Edits to a minibinder against a cyclin-dependent kinase

The target is a cyclin-dependent kinase from Bilateria.

Target sequence: MKHIPSNVKEKYEILGVIGEGSYGVVLKARKKDTNTTVAIKHFKQSPGYCTDMDIIERELKILQSLRFVNVVELIEWFRDKKQCFLIFEYVEWNMLQVLQEHPDGLPLEQVRQLSYQLFSAIHWCHTHEIIHRDIKPENLLISKNFILKLCDFGFARFCNTQTSADYYTDYVATRWYRSPELLIGYV

Starting binder sequence: SSYKELIEVLAELYSRVKNPKQILPEGVMVDFFISEGGMDYEEAKEFYKEFMEEYKKKKEERKKKQ

Modelled complex:
């Protein structure tokens, strides 16, 4: 972990690497003033690699618009013309790890609850005209309380002003998007 | 895009249910996709068909690894 700027080091103690992607790394860190654990997504810019600041700006704009229990929370960010650091809530596991740690499987009710939360996360993104485009077990974080949190919006896009038919074909965002009373009616 | 990815994730999850005989009948699963997935009946039936194809594929792949 070279070239971590002092404004990040002043607030955060780097504990290690917990993930790697095509454009950077994810670090586990401790917020010094609160002693709480965070995840830091570090975007690197190197010759021959596409770490476009426009892509980072898009992910930031998307994350700032998506505050929801089933979407990973962005706490703050730091950037300059060569680097960007996104600070997230720390979530203990992803779905791949949970499945690997339970080789005998999971109880049906647990699977249904995770499935419900996955639909809720996708539904929330769609109501904000965002399509994630990279749904996979590695991008579905699971907290200790089995709260699913969608992460890694690096491929996400805002939906254009397409018709309901186009939106319908891909995700089928129906009665939940059209009537808040239907959500209340299940209470 | 995300449609296919969603089916694959759901199929992976359901293929991992501890007691497979607890997998619910088509009607129950279709109702789940309607109520929690926001689909109408015809959409949920088509989604269920594709989900079951992927679910069976994942179950078969896991058997071969054991």
């Amino acid at each position: 972990m070279k070239h971590i700027p002092s404004n990040v080091k002043e607030k955060y103690e780097i504990l290690g690497v917990i993930g790697e992607g095509s454009y950077g790394v994810v670090l586990k860190a401790r917020k010094k003033d609160t002693n709480t654990t965070v995840a830091i997504k570090h975007f690197k810019q190197s010759p021959g690699y596409c770490t476009d600041m426009d892509i980072i700006e898009r992910e930031l704009k998307i994350l700032q618009s998506l505050r929801f229990v089933n979407v990973v929370e962005l706490i703050e960010w730091f950037r300059d013309k060569k680097q960007c650091f996104l600070i997230f809530e720390y979530v203990e596991w992803n779905m791949l790890q949970v499945l690997q740690e339970h080789p005998d499987g999971l109880p049906l009710e647990q699977v249904r609850q995770l499935s419900y939360q996955l639909f809720s996360a996708i539904h929330w993104c769609h109501t904000h005209e965002i399509i994630h485009r990279d749904i996979k077990p590695e991008n579905l974080l699971i907290s200790k309380n089995f709260i699913l949190k969608l992460c890694d919006f690096g491929f996400a896009r805002f939906c254009n002003t397409q018709t309901s038919a186009d939106y319908y074909t891909d995700y089928v965002a129906t009665r939940w998007y059209r009537s808040p009373e239907l959500l209340i009616g299940y209470v | 895009s995300s449609y296919k990815e969603l089916i694959e994730v759901l199929a992976e999850l359901y293929s991992r249910v501890k007691n497979p005989k607890q997998i619910l009948p088509e009607g129950v699963m279709v109702d789940f996709f309607i109520s929690e997935g926001g689909m109408d009946y015809e959409e949920a039936k088509e989604f269920y068909k594709e989900f079951m194809e992927e679910y069976k594929k994942k179950k078969e792949e896991r058997k071969k690894k054991q």

All structures and outcomes here are computed by comparing predicted interfaces, and none is measured.

Trial 1. The edit is Ser2→Ile, at the start of the binder's first helix, where the serine only grazes target Ile131. If we introduce it, what we see is steady predicted binding, and the starting design remains the parent, the best design so far. The isoleucine brushes target His126 instead, probably too lightly for its hydrophobic surface to matter.

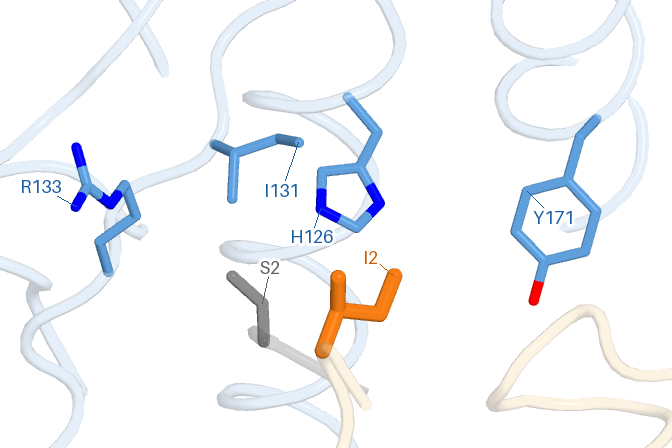
Ser2→Ile is shown with target His126, Ile131, Arg133 and Tyr171, with the old side chain gray, the new one orange and target residues blue. The close-ups each come from a single predicted structure, whose polar contacts are dashed; the text goes by what most predictions agree on, which may be fewer bonds.

Trial 2. Glu5→Gln alters a first-helix residue that lies against target Arg133, Asp134 and Ile135, hydrogen-bonding to the Ile135 backbone and placing its negative charge near that of Asp134. One would expect the variant to bind more tightly than the parent, which it replaces. Gln5 hydrogen-bonds to the backbone of all three target residues. The likely reason is that the amide keeps the reach of glutamate while removing the repulsion and adding a hydrogen-bond donor.

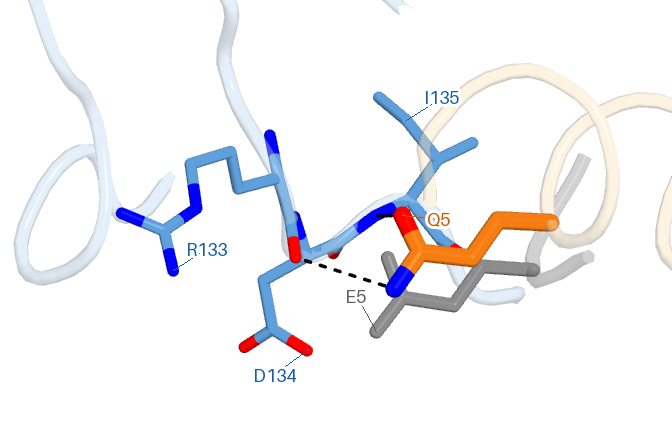
Glu5→Gln is shown with target Arg133, Asp134 and Ile135.

Trial 3. The edits are Tyr14→Phe + Arg16→Tyr + Tyr41→Glu. Binder Tyr14, in the first helix, rests on target Val111. Arg16, in the following loop, contacts target Leu99, hydrogen-bonds to its backbone and pairs backbone to backbone with Leu106. Tyr41, in the third helix, has no lasting contact. The combination is likely an improvement and becomes the parent. Phe14 stays on Val111, and Glu41 stays off the target. Tyr16 gives up the bond to Leu99 but keeps the Leu106 pairing and lies against target Leu99, His102 and Gly105. Binder Ile23, Phe32 and Met39 also gain packing. A flat ring may suit this target loop, but no edit can be credited separately.

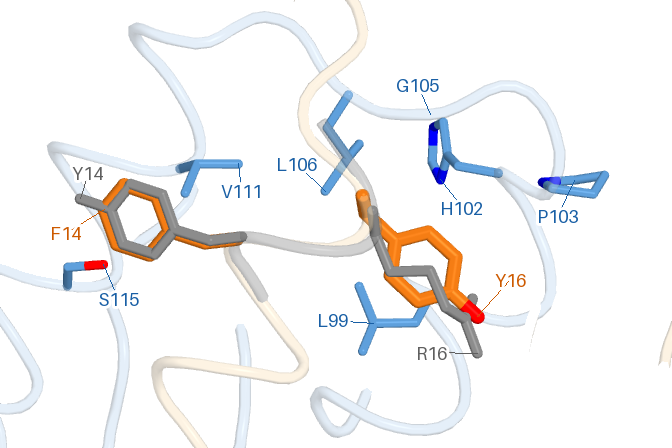
Arg16→Tyr and Tyr14→Phe are shown with target Leu99, His102, Gly105, Leu106 and Val111.

Trial 4. The edits are Phe33→Val + Glu36→Gln + Glu46→Asp. In the binder's second helix, Phe33 leans on target Phe119 and Glu36 on target Tyr116, while Glu46, in the third, makes no stable contact. If we introduce all three, what we see is far looser predicted binding, so the parent stands. Gln36 touches Tyr116 and Phe119, and Asp46 remains clear of the target. Val33 no longer reaches the target, and the packing just gained by binder Ile23, Phe32 and Met39 disappears. Shrinking the aromatic side chain may unsettle the second helix, although that edit is not tested alone.

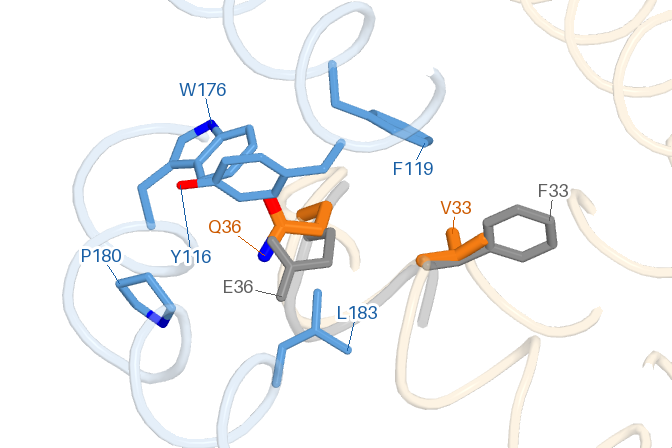
Glu36→Gln and Phe33→Val are shown near target Tyr116 and Phe119, with the old binder laid onto the new pose.

Trial 5. Val17→Leu enlarges a binder loop residue that sits on target Leu108 and Val111. One would expect the variant to bind about as tightly as the parent, which is kept. Leu17 touches the same two residues, suggesting that valine already covers this hydrophobic patch. Elsewhere, binder Glu36 gains a salt bridge with target Arg112 and binder Phe32 leaves target Phe119, with no evident net effect.

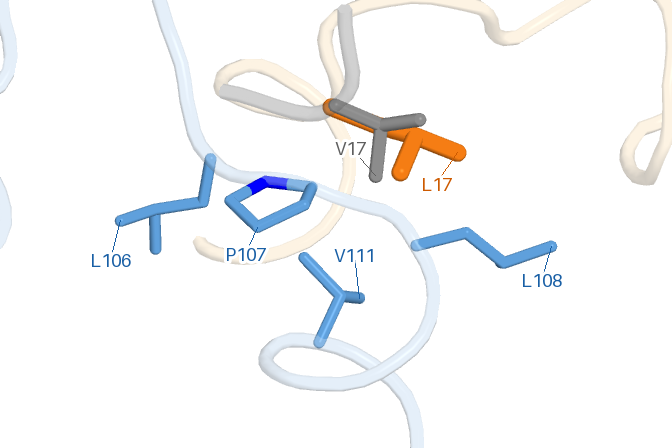
Val17→Leu is shown with target Leu106, Pro107, Leu108 and Val111.

Trial 6. The edits are Gln5→Trp + Glu46→Trp. Binder Gln5 hydrogen-bonds to the target backbone from Arg133 to Ile135, whereas Glu46 has no regular partner. The pair is likely a setback and is dropped. Trp5 rests on Ile135 with none of those bonds, Trp46 finds no lasting contact, and binder Phe33 loses target Phe119. The bulky indole appears to be a poor substitute for an amide against this stretch of backbone.

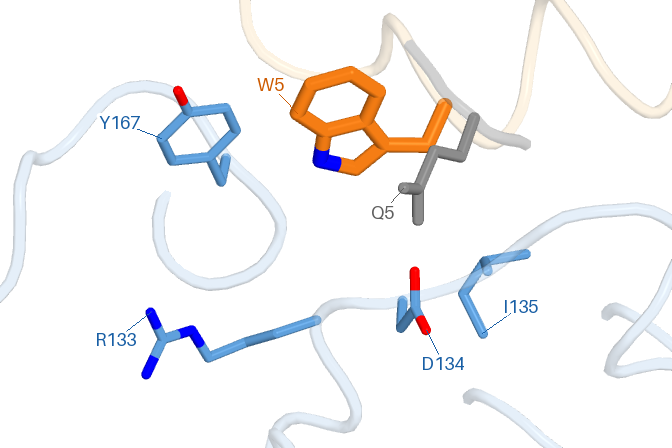
Gln5→Trp is shown with target Arg133, Asp134, Ile135 and Tyr167.

Trial 7. Glu46→Trp is now made alone, at the third-helix position that lies off the interface. If we introduce it, what we see is essentially unchanged predicted binding, and the parent is retained. Trp46 again fails to engage the target, although binder Phe32 loses its contact with target Phe119. This result points to Gln5→Trp as the source of the loss in trial 6.

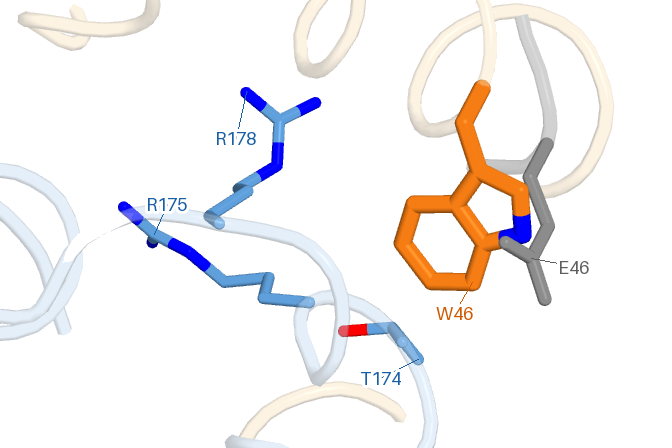
Glu46→Trp is shown with target Thr174, Arg175 and Arg178.

Trial 8. The edits are Ser2→Thr + Glu36→Asp. Binder Ser2 skims target Ile131 and Arg133, and Glu36 lies against target Tyr116. One would expect this variant to bind more tightly than the parent, and both edits are carried forward. The binder shifts on the target. Asp36 now hydrogen-bonds to target His123, His126 and Thr163, while Thr2 rests on His126 and binder Tyr3 hydrogen-bonds to it as well. In exchange, binder Gln5 loses its bond to Asp134, Leu13 leaves Met95, and Tyr16 leaves Leu99. A short carboxylate plausibly fits this cluster of polar side chains, though the two edits share the credit.

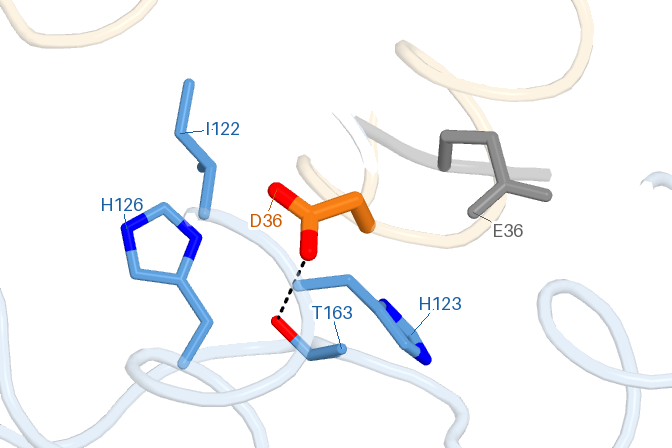
Glu36→Asp is shown with target Ile122, His123, His126 and Thr163, with the old binder laid onto the new pose.

Trial 9. The edits are Phe14→His + Tyr16→Leu + Ser35→Ala. Binder Phe14 contacts target Val111, and Tyr16 now lies on target Asp104 and Gly105. Ser35, in the second helix, touches target Tyr168 and shares a backbone hydrogen bond with Ser164. The set is likely a major setback and is not kept. The binder moves, with His14 still on Val111 and Leu16 contacting Leu99 and pairing with the Leu106 backbone. Ala35 comes away from the target, and the bond from binder Tyr3 to His126 is lost. The contacts gained at the loop apparently fail to make up for those lost at the histidine end of the site.

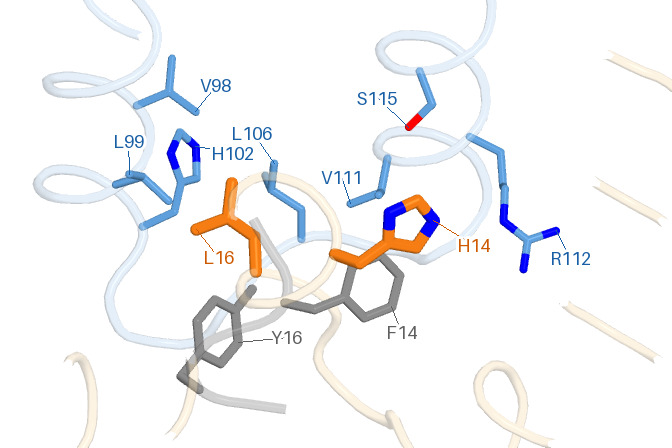
Tyr16→Leu and Phe14→His are shown with target Leu99, His102, Leu106 and Val111, with the old binder laid onto the new pose.

Trial 10. The edits are Tyr16→Asn + Asp31→Ile. Binder Tyr16 covers target Asp104 and Gly105, and Asp31, in the second helix, makes only glancing contact with target Tyr171. If we introduce both, what we see is much looser predicted binding, and the parent is unchanged. The binder again shifts. Asn16 touches Leu99 and pairs with the Leu106 backbone, Ile31 has no stable contact, and binder Thr2 and Tyr3 both let go of His126. The resemblance to trial 9 suggests that Tyr16 helps hold the parent's placement, but both trials include other edits.

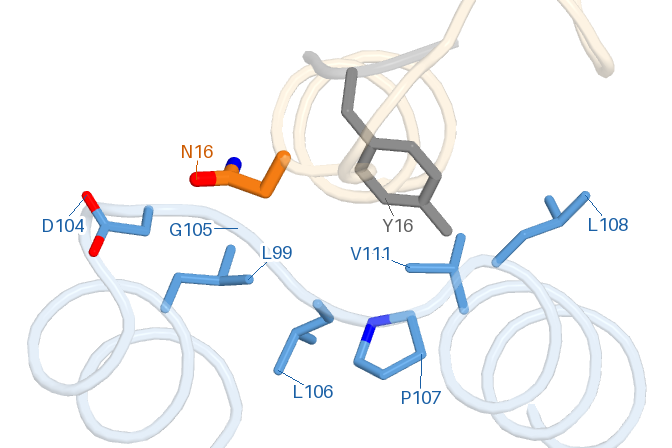
Tyr16→Asn is shown with target Leu99, Asp104, Gly105 and Leu106.

Trial 11. The edits are Gln5→His + Tyr16→His + Asp36→Ser. In the parent, Gln5 bonds to the backbone of target Arg133 and Ile135, Tyr16 rests on target Asp104 and Gly105, and Asp36 bonds to target His123, His126 and Thr163. One would expect the variant to bind more weakly than the parent, so it is set aside. His16 keeps the tyrosine's contacts and adds a bond to the Pro103 backbone, and Ser36 retains all three polar partners. His5, however, only brushes Asp134 and Ile135. Its missing hydrogen bonds are the likeliest cause, in line with Trp5, although the loss of charge at position 36 may contribute.

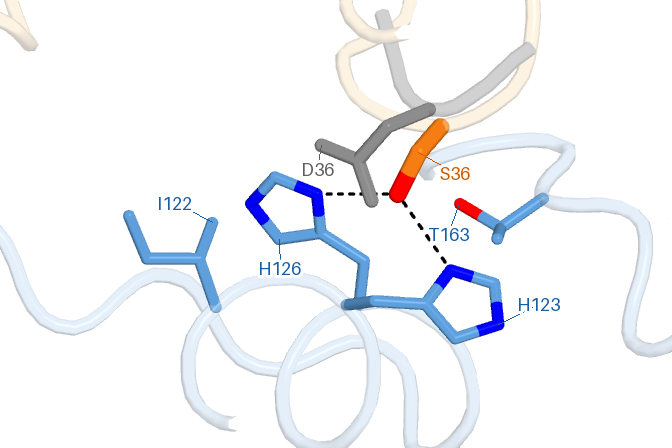
Asp36→Ser is shown with target Ile122, His123, His126 and Thr163.

Trial 12. Val9→Thr places a hydroxyl on a first-helix residue surrounded by target Met95, Leu118, Ile135, Lys136, Pro137 and Leu140. It is likely a wash, and the parent keeps its valine. Thr9 retains only Leu118 and Pro137, but binder Gln5 regains its bond to the Asp134 backbone and Leu13 returns to Met95. These gains, together with threonine's valine-like shape, may offset the poorer match to a mostly hydrophobic pocket.

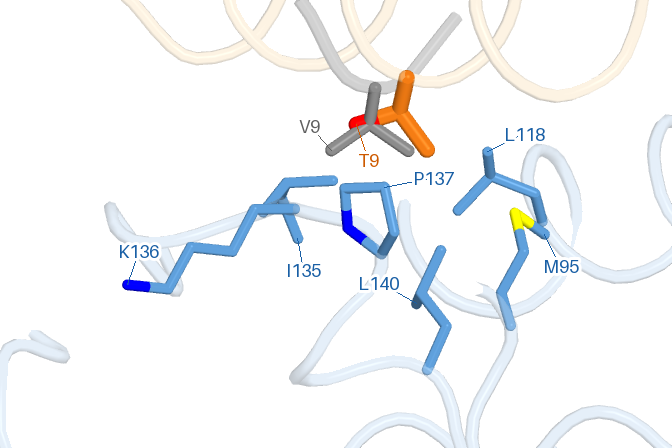
Val9→Thr is shown with target Met95, Leu118, Ile135, Lys136, Pro137 and Leu140.

Trial 13. The edits are Tyr16→Trp + Asp36→Glu + Gly37→Ala. Binder Tyr16 contacts target Asp104 and Gly105, Asp36 bonds to target His123, His126 and Thr163, and its neighbor Gly37 just reaches target Gln162. If we introduce the three, what we see is looser predicted binding, and none is adopted. In a shifted pose, Trp16 lies on Leu99 and Pro103 and pairs with the Leu106 backbone, while Ala37 touches Phe119 and forms a backbone bond with Tyr177. Glu36 returns to Tyr116, abandoning the polar cluster, and binder Tyr3 loses His126. This partial reversal of trial 8 suggests that the cluster needs a short side chain at position 36.

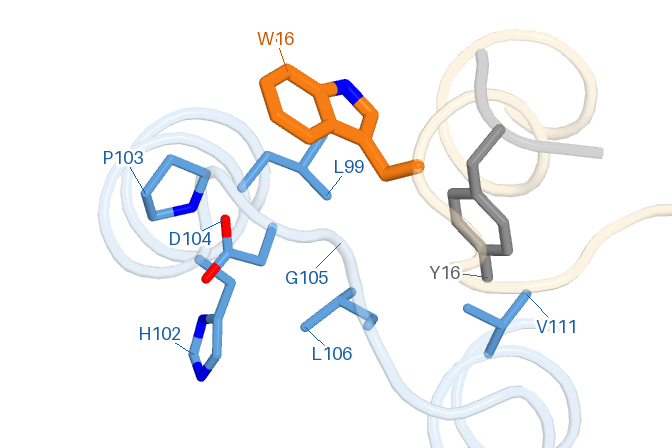
Tyr16→Trp is shown with target Leu99, Pro103, Asp104, Gly105 and Leu106.

Trial 14. Val17→Phe puts a ring at the binder loop position that contacts target Leu108 and Val111. One would expect the variant to bind about as tightly as the parent, which stays in place. Phe17 has the same two partners, and scattered gains and losses elsewhere seem to cancel. As with leucine, the patch appears to accept extra bulk without rewarding it.

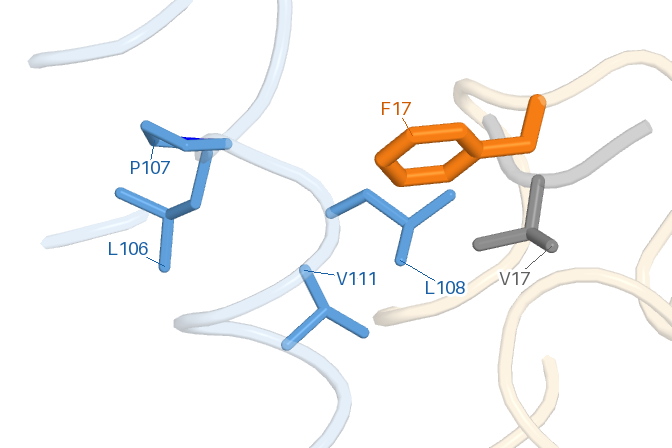
Val17→Phe is shown with target Leu106, Pro107, Leu108 and Val111.

Trial 15. Arg62→Asn shortens a third-helix residue that touches target Pro103 and hydrogen-bonds to its backbone. It is likely a wash and is not carried forward. Asn62 makes no lasting contact, while binder Leu13 picks up target Ser115. A bond made by a long, flexible side chain at the rim of the site probably contributes little.

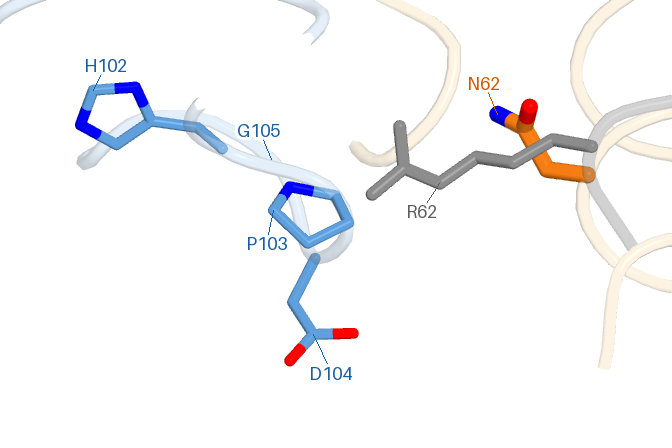
Arg62→Asn is shown with target His102, Pro103, Asp104 and Gly105.

The best design overall comes from trial 8 and carries Ser2→Thr + Glu5→Gln + Tyr14→Phe + Arg16→Tyr + Glu36→Asp + Tyr41→Glu. It is predicted to bind far better than the starting design, with a confidently modelled interface.

Final binder sequence: STYKQLIEVLAELFSYVKNPKQILPEGVMVDFFISDGGMDEEEAKEFYKEFMEEYKKKKEERKKKQ

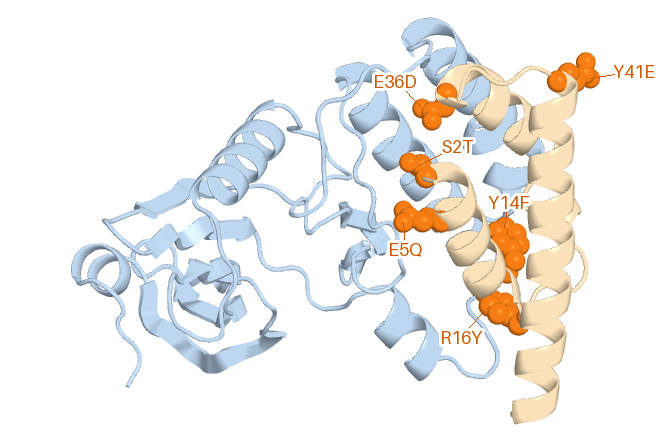
The final complex is shown with the target pale blue, the binder pale orange and the side chains that differ from the start as orange spheres.

The predictions favor a hydrophobic face on the binder's first helix, where Leu6, Val9, Leu10, Leu13 and Phe14 cover the target helix from Val111 to Ile122. Binder Val17, Ile23, Leu24, Val28 and Phe32 extend this surface over target Leu108, Phe119 and Trp176. Of these positions, 9 tolerates threonine and 17 tolerates larger hydrophobic residues, without predicted gain.

Around that core, the predictions favor a neutral amide at binder position 5 for the target's Arg133 to Ile135 backbone, which is the one improvement isolated by a single edit. They also favor a short polar residue at 36, with aspartate the best seen, facing target His123, His126 and Thr163 and supported by binder Thr2 and Tyr3. Tyrosine is preferred at 16, although all the evidence there comes from combined edits.

The predictions argue against a negative charge or a ring at binder position 5. Less certainly, they disfavor a longer side chain at 36, a small one at 33, and combinations that draw the binder away from target His126. The edits tested alone at binder positions 46 and 62 make little predicted difference.